The target is an acyl carrier protein from the Bacillus cereus group.

Target sequence: MNTICSREEIIEKVKEILCSCIPEHIPKEQLTIESELQKLGITSLRYVKIITEIEEAFDFEFNDEDLVLGKFKTINCLILYIEEKVSSI

Starting binder: MKDEEIEKKLKNLKEAFNKILKIAGEPIKPKNKEKKKEIKDIEIILEKYFDVYDKDLKFILEHSEDKEIKKEILKDLRELKRLLKRFIDLIEEN

Backbone model:
């Protein structure tokens, strides 16, 4: 069943995506929802990959203006965005 | 804000956009052992152009009051996202 994930499941999946895309091999346990995306060393190419993997994982598309790296300050900003998108399906 | 600086950033942004399109839009050569090195080199080049692109994009979005310019560069960003997805898919197929 392609049911909407709980908040905790969304957080875990986003952390997995971030860890796989960040070149410094940050352990998933060190990431919290308060972690700042700009401090994780994400390049623009990596950010586009992260966005694309989130879109595929949760079956939605980001709005054009939300594709910019600085749009989401923390992981929590991504989580809230994803929750809003999946709840509207 | 400084209109001249914005115009210079727009020109640089467009040049970077066109270079990314040319590099990532080309078909990947037939499979061989050297293909992994070629793909790695292409990824490194793309990251350099995306870094420059990202800085100029952020500057324009933060400082320009021209909504049509912002709309145009955001459309370009979405096209780059589609191009990158095709590039990643091609890398994973090989």
């Amino acid at each position: 069943m392609n049911t909407i994930c709980s908040r905790e499941e969304i957080i875990e999946k986003v952390k997995e995506i971030l860890c796989s895309c960040i070149p410094e091999h940050i352990p998933k346990e060190q990431l919290t929802i308060e972690s700042e995306l700009q401090k994780l060393g994400i390049t623009s190419l990596r950010y586009v990959k992260i966005i694309t993997e989130i879109e595929e994982a949760f079956d939605f598309e980001f709005n054009d203006e939300d594709l910019v790296l600085g749009k989401f300050k923390t992981i929590n900003c991504l989580i809230l965005y994803i929750e809003e998108k999946v709840s509207s399906i | 804000m400084k209109d001249e600086e914005i115009e210079k950033k727009l020109k640089n942004l467009k040049e970077a956009f066109n270079k990314i399109l040319k590099i990532a839009g080309e078909p990947i050569k037939p499979k061989n052992k050297e293909k992994k090195k070629e793909i790695k080199d292409i990824e490194i080049i793309l990251e350099k152009y995306f870094d420059v692109y990202d800085k100029d994009l952020k500057f324009i979005l933060e400082h320009s009051e021209d909504k049509e310019i912002k709309k145009e560069i955001l459309k370009d960003l979405r096209e780059l996202k589609r191009l990158l997805k095709r590039f990643i898919d091609l890398i994973e197929e090989n």

All the structures and binding effects described here are predicted by computation, and none has been measured at the bench.

The first mutant is Arg78Leu. On the binder's third helix, Arg78 forms a salt bridge with the target's Asp64, hydrogen-bonds to the backbone of Phe62 and lies against Leu67. This variant is predicted to bind more weakly than the starting design, which remains our reference. The mutant has no reliably modelled pose, so its contacts can't be read, but leucine can supply neither the charge nor the hydrogen bond, and those probably anchor this end of the helix.

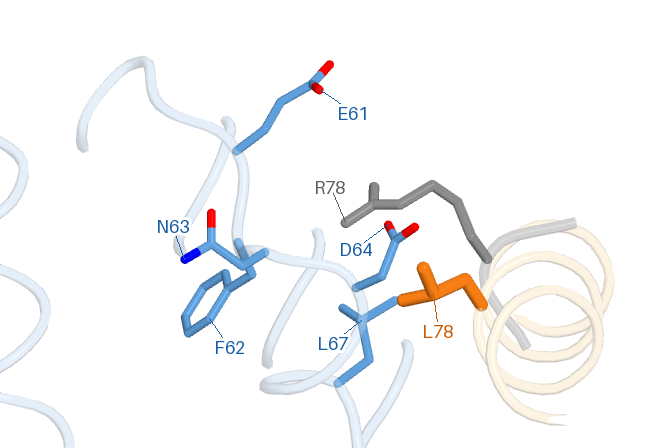
Arg78Leu laid onto the starting design's pose near the target's Phe62, Asp64 and Leu67, with the old side chain gray, the new one orange and target residues blue. Each close-up shows one of several predicted models, with close polar atoms joined by dashes; a bond that most other predictions lack is treated as absent in the text.

Asp54Asn changes a residue on the binder's second helix that rests on the target's Ser44 and hydrogen-bonds to it. The way I read the prediction, this is a gain for binding, and it becomes the reference. Asn54 only grazes Ser44, Val68 and Leu69, while the binder's Glu92 settles against the target's Lys49. The local contacts hardly explain the gain, though a neutral amide may be easier than a carboxylate to place beside hydrophobic side chains.

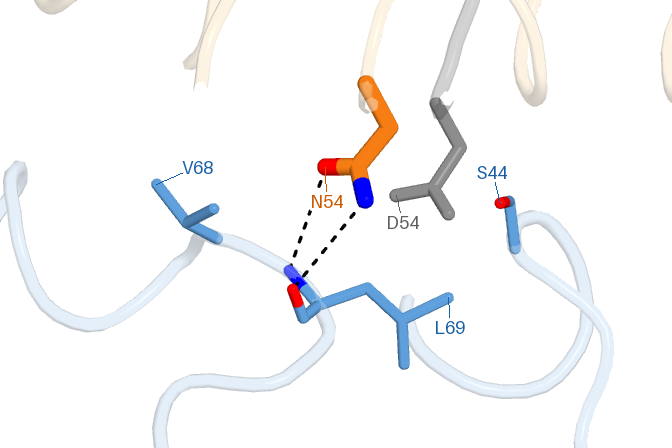
Asp54Asn with the target's Ser44, Val68 and Leu69.

Next I look at Lys58Glu, a turn further along, where the lysine leans on the target's Val68. The predicted call is that it does nothing to binding, so Lys58 stays. Glutamate leans on Val68 too, and the sign of the charge seems to matter little here.

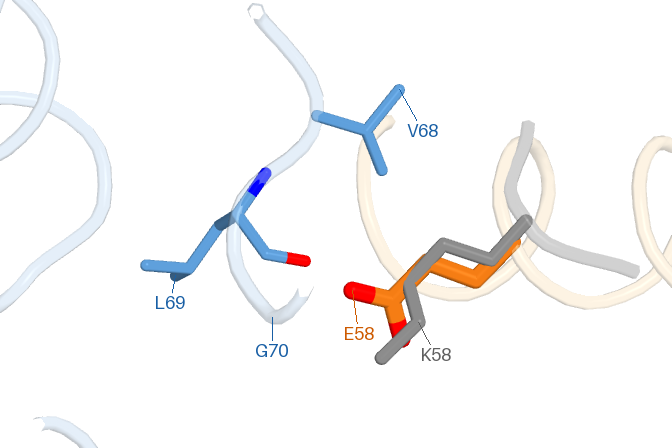
Lys58Glu with the target's Val68, Leu69 and Gly70.

Ile69Gln alters a third-helix residue with no lasting contact to the target. It is worth a look because, in the model, it doesn't move binding, and the reference stands. Glutamine makes no steady contact either, and the binder's Leu77 slips off the target's Val68 at no apparent cost.

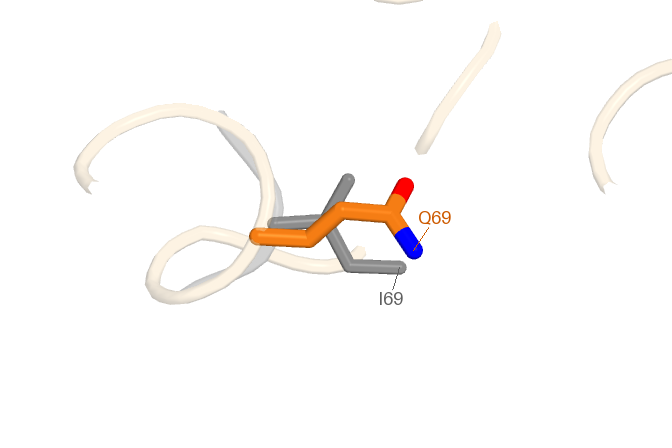
Ile69Gln, with no target residue near enough to draw.

Ile88Phe comes late in the third helix, where isoleucine sits against the target's Leu45 and Lys49. It leaves us with a stronger predicted binder and is carried forward. Phenylalanine has the same partners, and I suspect its ring covers more of the leucine and the aliphatic stem of the lysine. Elsewhere the binder's Asn54 closes on the target's Ser44 as Asp51 loses its hydrogen bond there, and Glu92 gives up its packing on Lys49 and nears the like-charged Glu53.

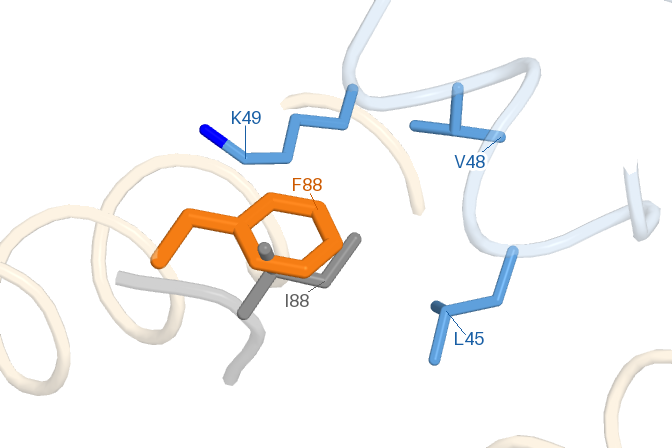
Ile88Phe with the target's Leu45, Val48 and Lys49.

Phe50Leu + Glu92Asp changes both contacting helices. Phe50 lies over the target's Ser44, Leu45 and Val48, while Glu92 pairs with Lys49, close to Glu53. The double mutant is expected to bind more strongly than the reference, and replaces it. Leu50 keeps Ser44 and Leu45 but no longer reaches Val48, and Asp92 has the same charged neighbours as before.

The binder's Glu47 trades its salt bridge to the target's Arg46 for hydrogen bonds to the backbone of Ser44 and Leu45, and Glu43 moves onto Leu45, while Asn54 and Lys81 lose their packing on Ser44 and Val48 respectively. A smaller residue at 50 may let the second helix seat better, but neither substitution can be credited alone.

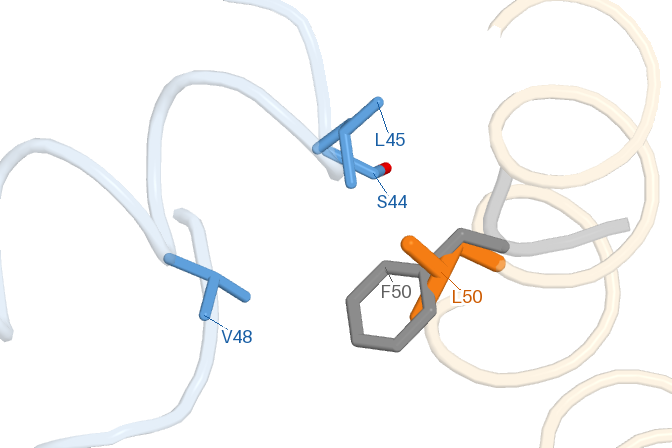
Phe50Leu with the target's Ser44, Leu45 and Val48.

Asp51Glu lengthens a second-helix side chain that, in the current reference, hydrogen-bonds to the target's Ser44. As I see it, this is a computed non-event for binding, and we keep the aspartate. Glu51 merely brushes Ser44, which suggests the hydrogen bond contributes little.

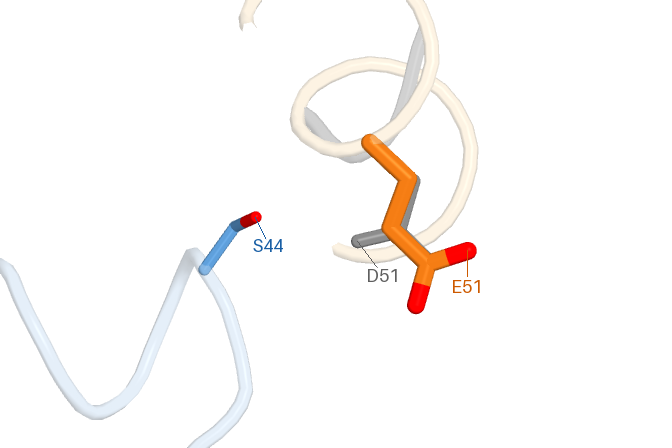
Asp51Glu with the target's Ser44.

Then comes Lys35Thr, early in the second helix, where the lysine has no stable partner on the target. The prediction is no effect on binding, and it isn't retained. Threonine is equally out of reach.

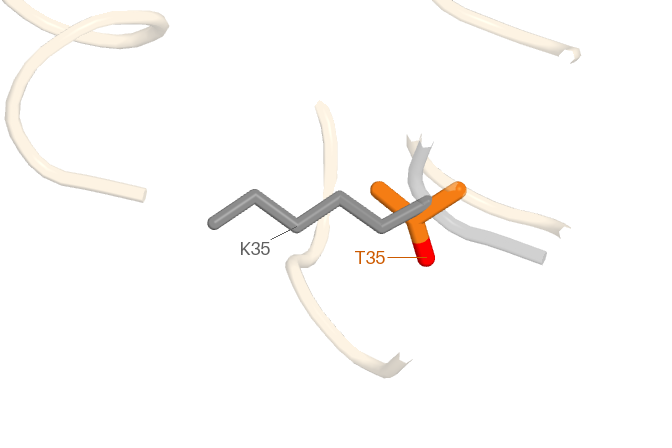
Lys35Thr, with no target residue close enough to show.

Lys81Val is in the middle of the third helix, where lysine lies along the target's Thr52, Glu55 and Leu67 and forms a salt bridge with Glu55. It merits a look because it is predicted to improve binding, and it gives us a new reference. Val81 nestles against Val48 and Leu67, a hydrophobic patch that probably suits a compact nonpolar side chain better than a long charged one. The target's Glu55 still finds a partner, since the binder's Arg78 switches its salt bridge there from Glu61 while staying in contact with that residue.

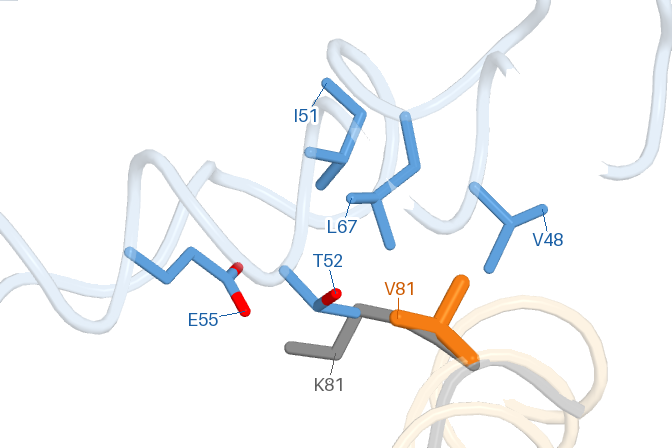
Lys81Val with the target's Val48, Ile51, Thr52, Glu55 and Leu67.

Glu43Ala shortens a second-helix residue that rests on the target's Leu45 and forms a salt bridge with Arg46. It leaves a weaker binder in the model, so Glu43 stays. Alanine scarcely reaches Leu45 and offers Arg46 nothing. Losing both the packing and the charge pair is the likely cost.

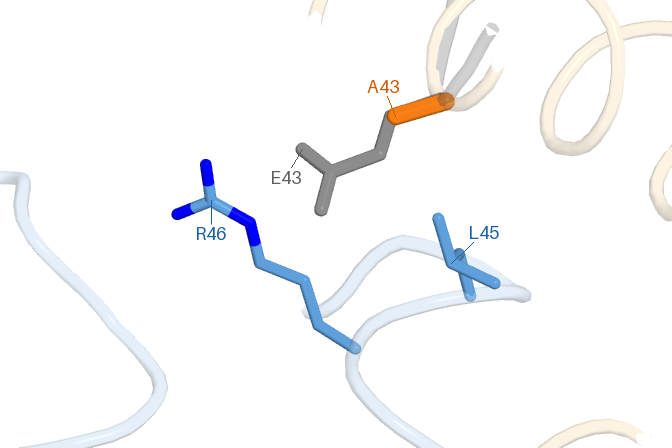
Glu43Ala with the target's Leu45 and Arg46.

In Glu47Asn + Val81Ser, the original glutamate touches the target's Thr43 and Leu45, hydrogen-bonding to Thr43 and to the backbone of Ser44 and Leu45, while the valine sits on Val48 and Leu67. This variant is expected to bind more weakly than the reference, and we drop it. Asn47 keeps the backbone bonds and Leu45 but loses Thr43, and Ser81 only skims Val48, Thr52 and Leu67. The binder's Lys58 and Phe88 also lose their packing on Leu69 and Val48 respectively. A small polar residue looks a poor match for the hydrophobic patch, though either substitution could be responsible.

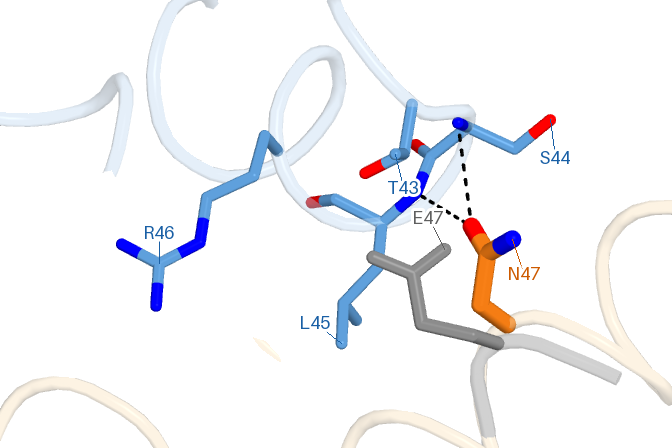
Glu47Asn with the target's Thr43, Ser44, Leu45 and Arg46.

Ile42Thr replaces a second-helix residue that makes no steady contact with the target. To my eye the prediction is a non-event, and the reference holds. Although next in sequence to the binder's Glu43, the threonine likewise stays clear of the interface.

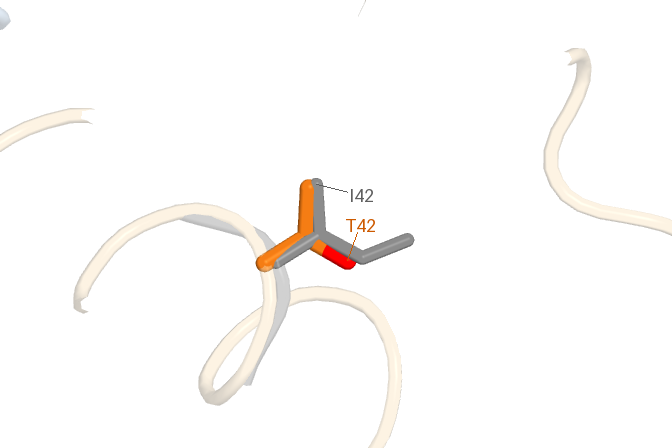
Ile42Thr, with no target residue within drawing range.

I turn to Lys40Glu, on the same helix and also without a regular target partner. The computed verdict is unchanged binding, so we keep the lysine. Glutamate finds no partner either, and is presumably too distant for the charge reversal to tell.

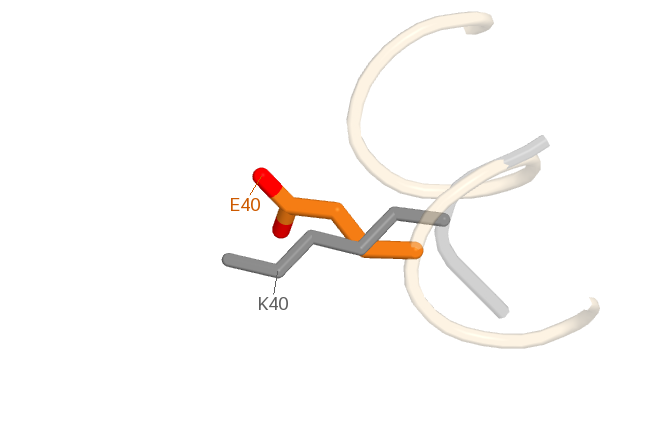
Lys40Glu, with no target residue nearby to draw.

Lys58Gly removes a side chain from a residue that now lies against the target's Val68 and Leu69 and hydrogen-bonds to the Leu69 backbone. It is worth a look because it doesn't shift predicted binding, and the reference stays. Glycine makes no lasting contact, so those interactions with the target's loop appear dispensable.

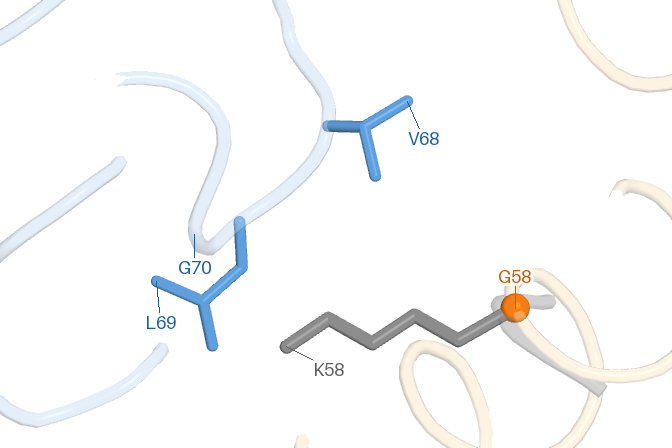
Lys58Gly with the target's Val68, Leu69 and Gly70.

Asp51Glu comes up again, now in the reference carrying Val81, where the aspartate still hydrogen-bonds to the target's Ser44. It leaves an equally good predicted binder and is set aside. Once more the glutamate makes only glancing contact with Ser44, so the bond seems optional in this background too.

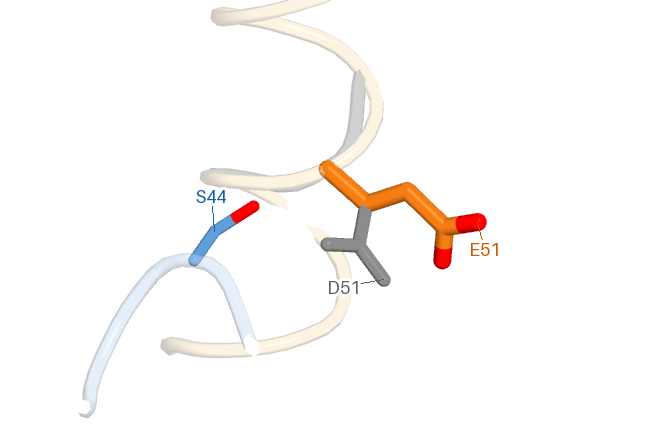
Asp51Glu beside the target's Ser44.

Lys75Arg is on the third helix, where lysine just brushes the target's Asp64. This variant is expected to bind on par with the reference, which we keep. Arginine gets no firmer hold on Asp64, probably because the position is too peripheral for a stable salt bridge.

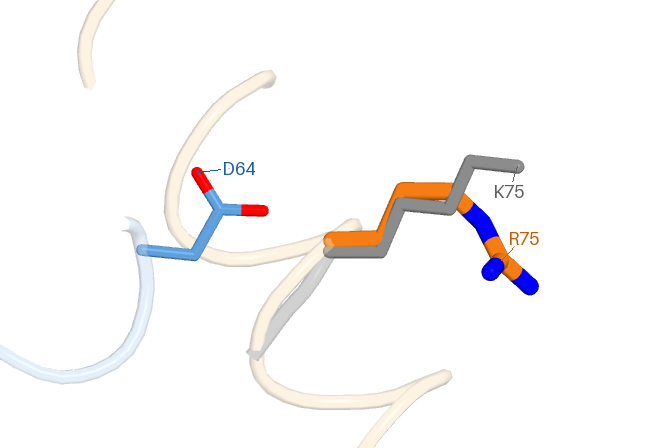
Lys75Arg with the target's Asp64.

Lys58Ala returns to the lysine that touches the target's Val68 and Leu69 and bonds to the Leu69 backbone. I read the prediction as neither gain nor loss, and Lys58 remains. Alanine has no steady contact, though the binder's Leu61 now meets Val68. With glutamate and glycine also tolerated, the side chain here evidently matters little.

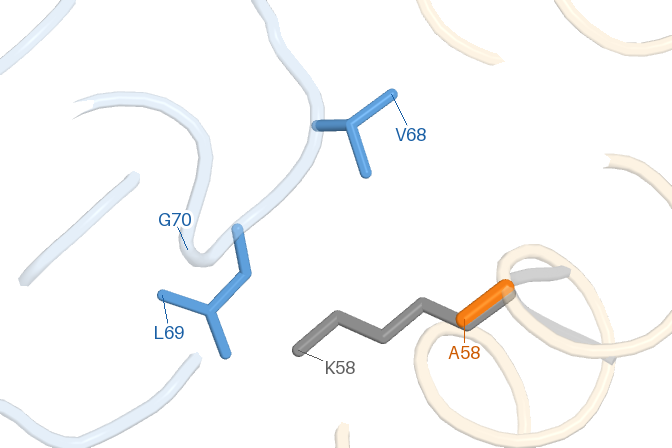
Lys58Ala with the target's Val68, Leu69 and Gly70.

Now consider Glu47Asp, which shortens the acid that touches the target's Thr43 and Leu45 and hydrogen-bonds to Thr43 and the backbone of Ser44 and Leu45. The predicted call is no change in binding, so the glutamate stays. Asp47 loses the bond to Ser44 but keeps the rest. Either carboxylate can plausibly cap the start of this target helix, where backbone amides are exposed.

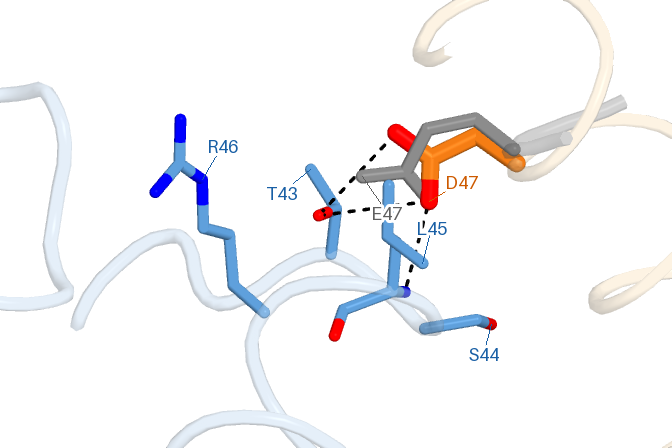
Glu47Asp with the target's Thr43, Ser44, Leu45 and Arg46.

The best design is therefore Phe50Leu + Asp54Asn + Lys81Val + Ile88Phe + Glu92Asp. It is predicted to bind far better than the starting design, with a confidently modelled interface.

Final binder: MKDEEIEKKLKNLKEAFNKILKIAGEPIKPKNKEKKKEIKDIEIILEKYLDVYNKDLKFILEHSEDKEIKKEILKDLRELVRLLKRFFDLIDEN

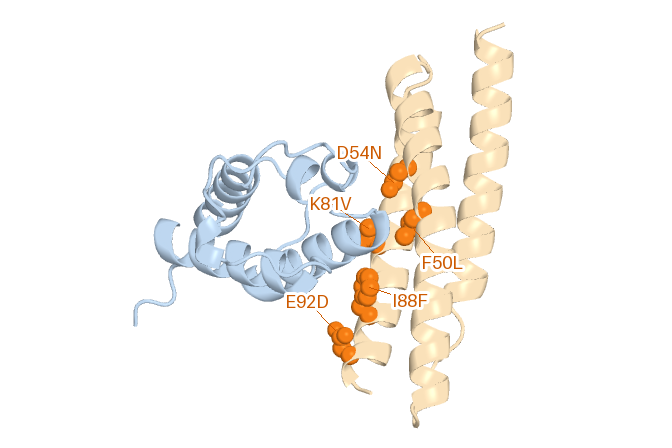
The final complex, with the target pale blue, the binder pale orange and the side chains that differ from the start as orange spheres.

The predictions favor a binder that covers the target's Leu45, Val48 and Leu67 with nonpolar side chains: a compact valine at binder position 81 and an aromatic ring at 88, supported by leucines at 46, 77 and 84. Leucine at 50 and aspartate at 92, facing the target's Lys49, are favored as a pair. Neutral asparagine is preferred to aspartate at 54, where it ends up hydrogen-bonded to the target's Ser44.

Around that core, the models favor matched charges: Arg78 reaching the target's Glu55, Asp64 and Phe62 backbone, Glu43 paired with its Arg46, and either acid at 47 beside its Thr43 and Leu45. The things to avoid are stripping the charged side chains from 43 or 78, leaving a lysine at 81 and, less certainly, putting serine there or asparagine at 47, which were only tried together. The substitutions tried at binder positions 35, 40, 42, 51, 58, 69 and 75 make little predicted difference, even where they remove a hydrogen bond.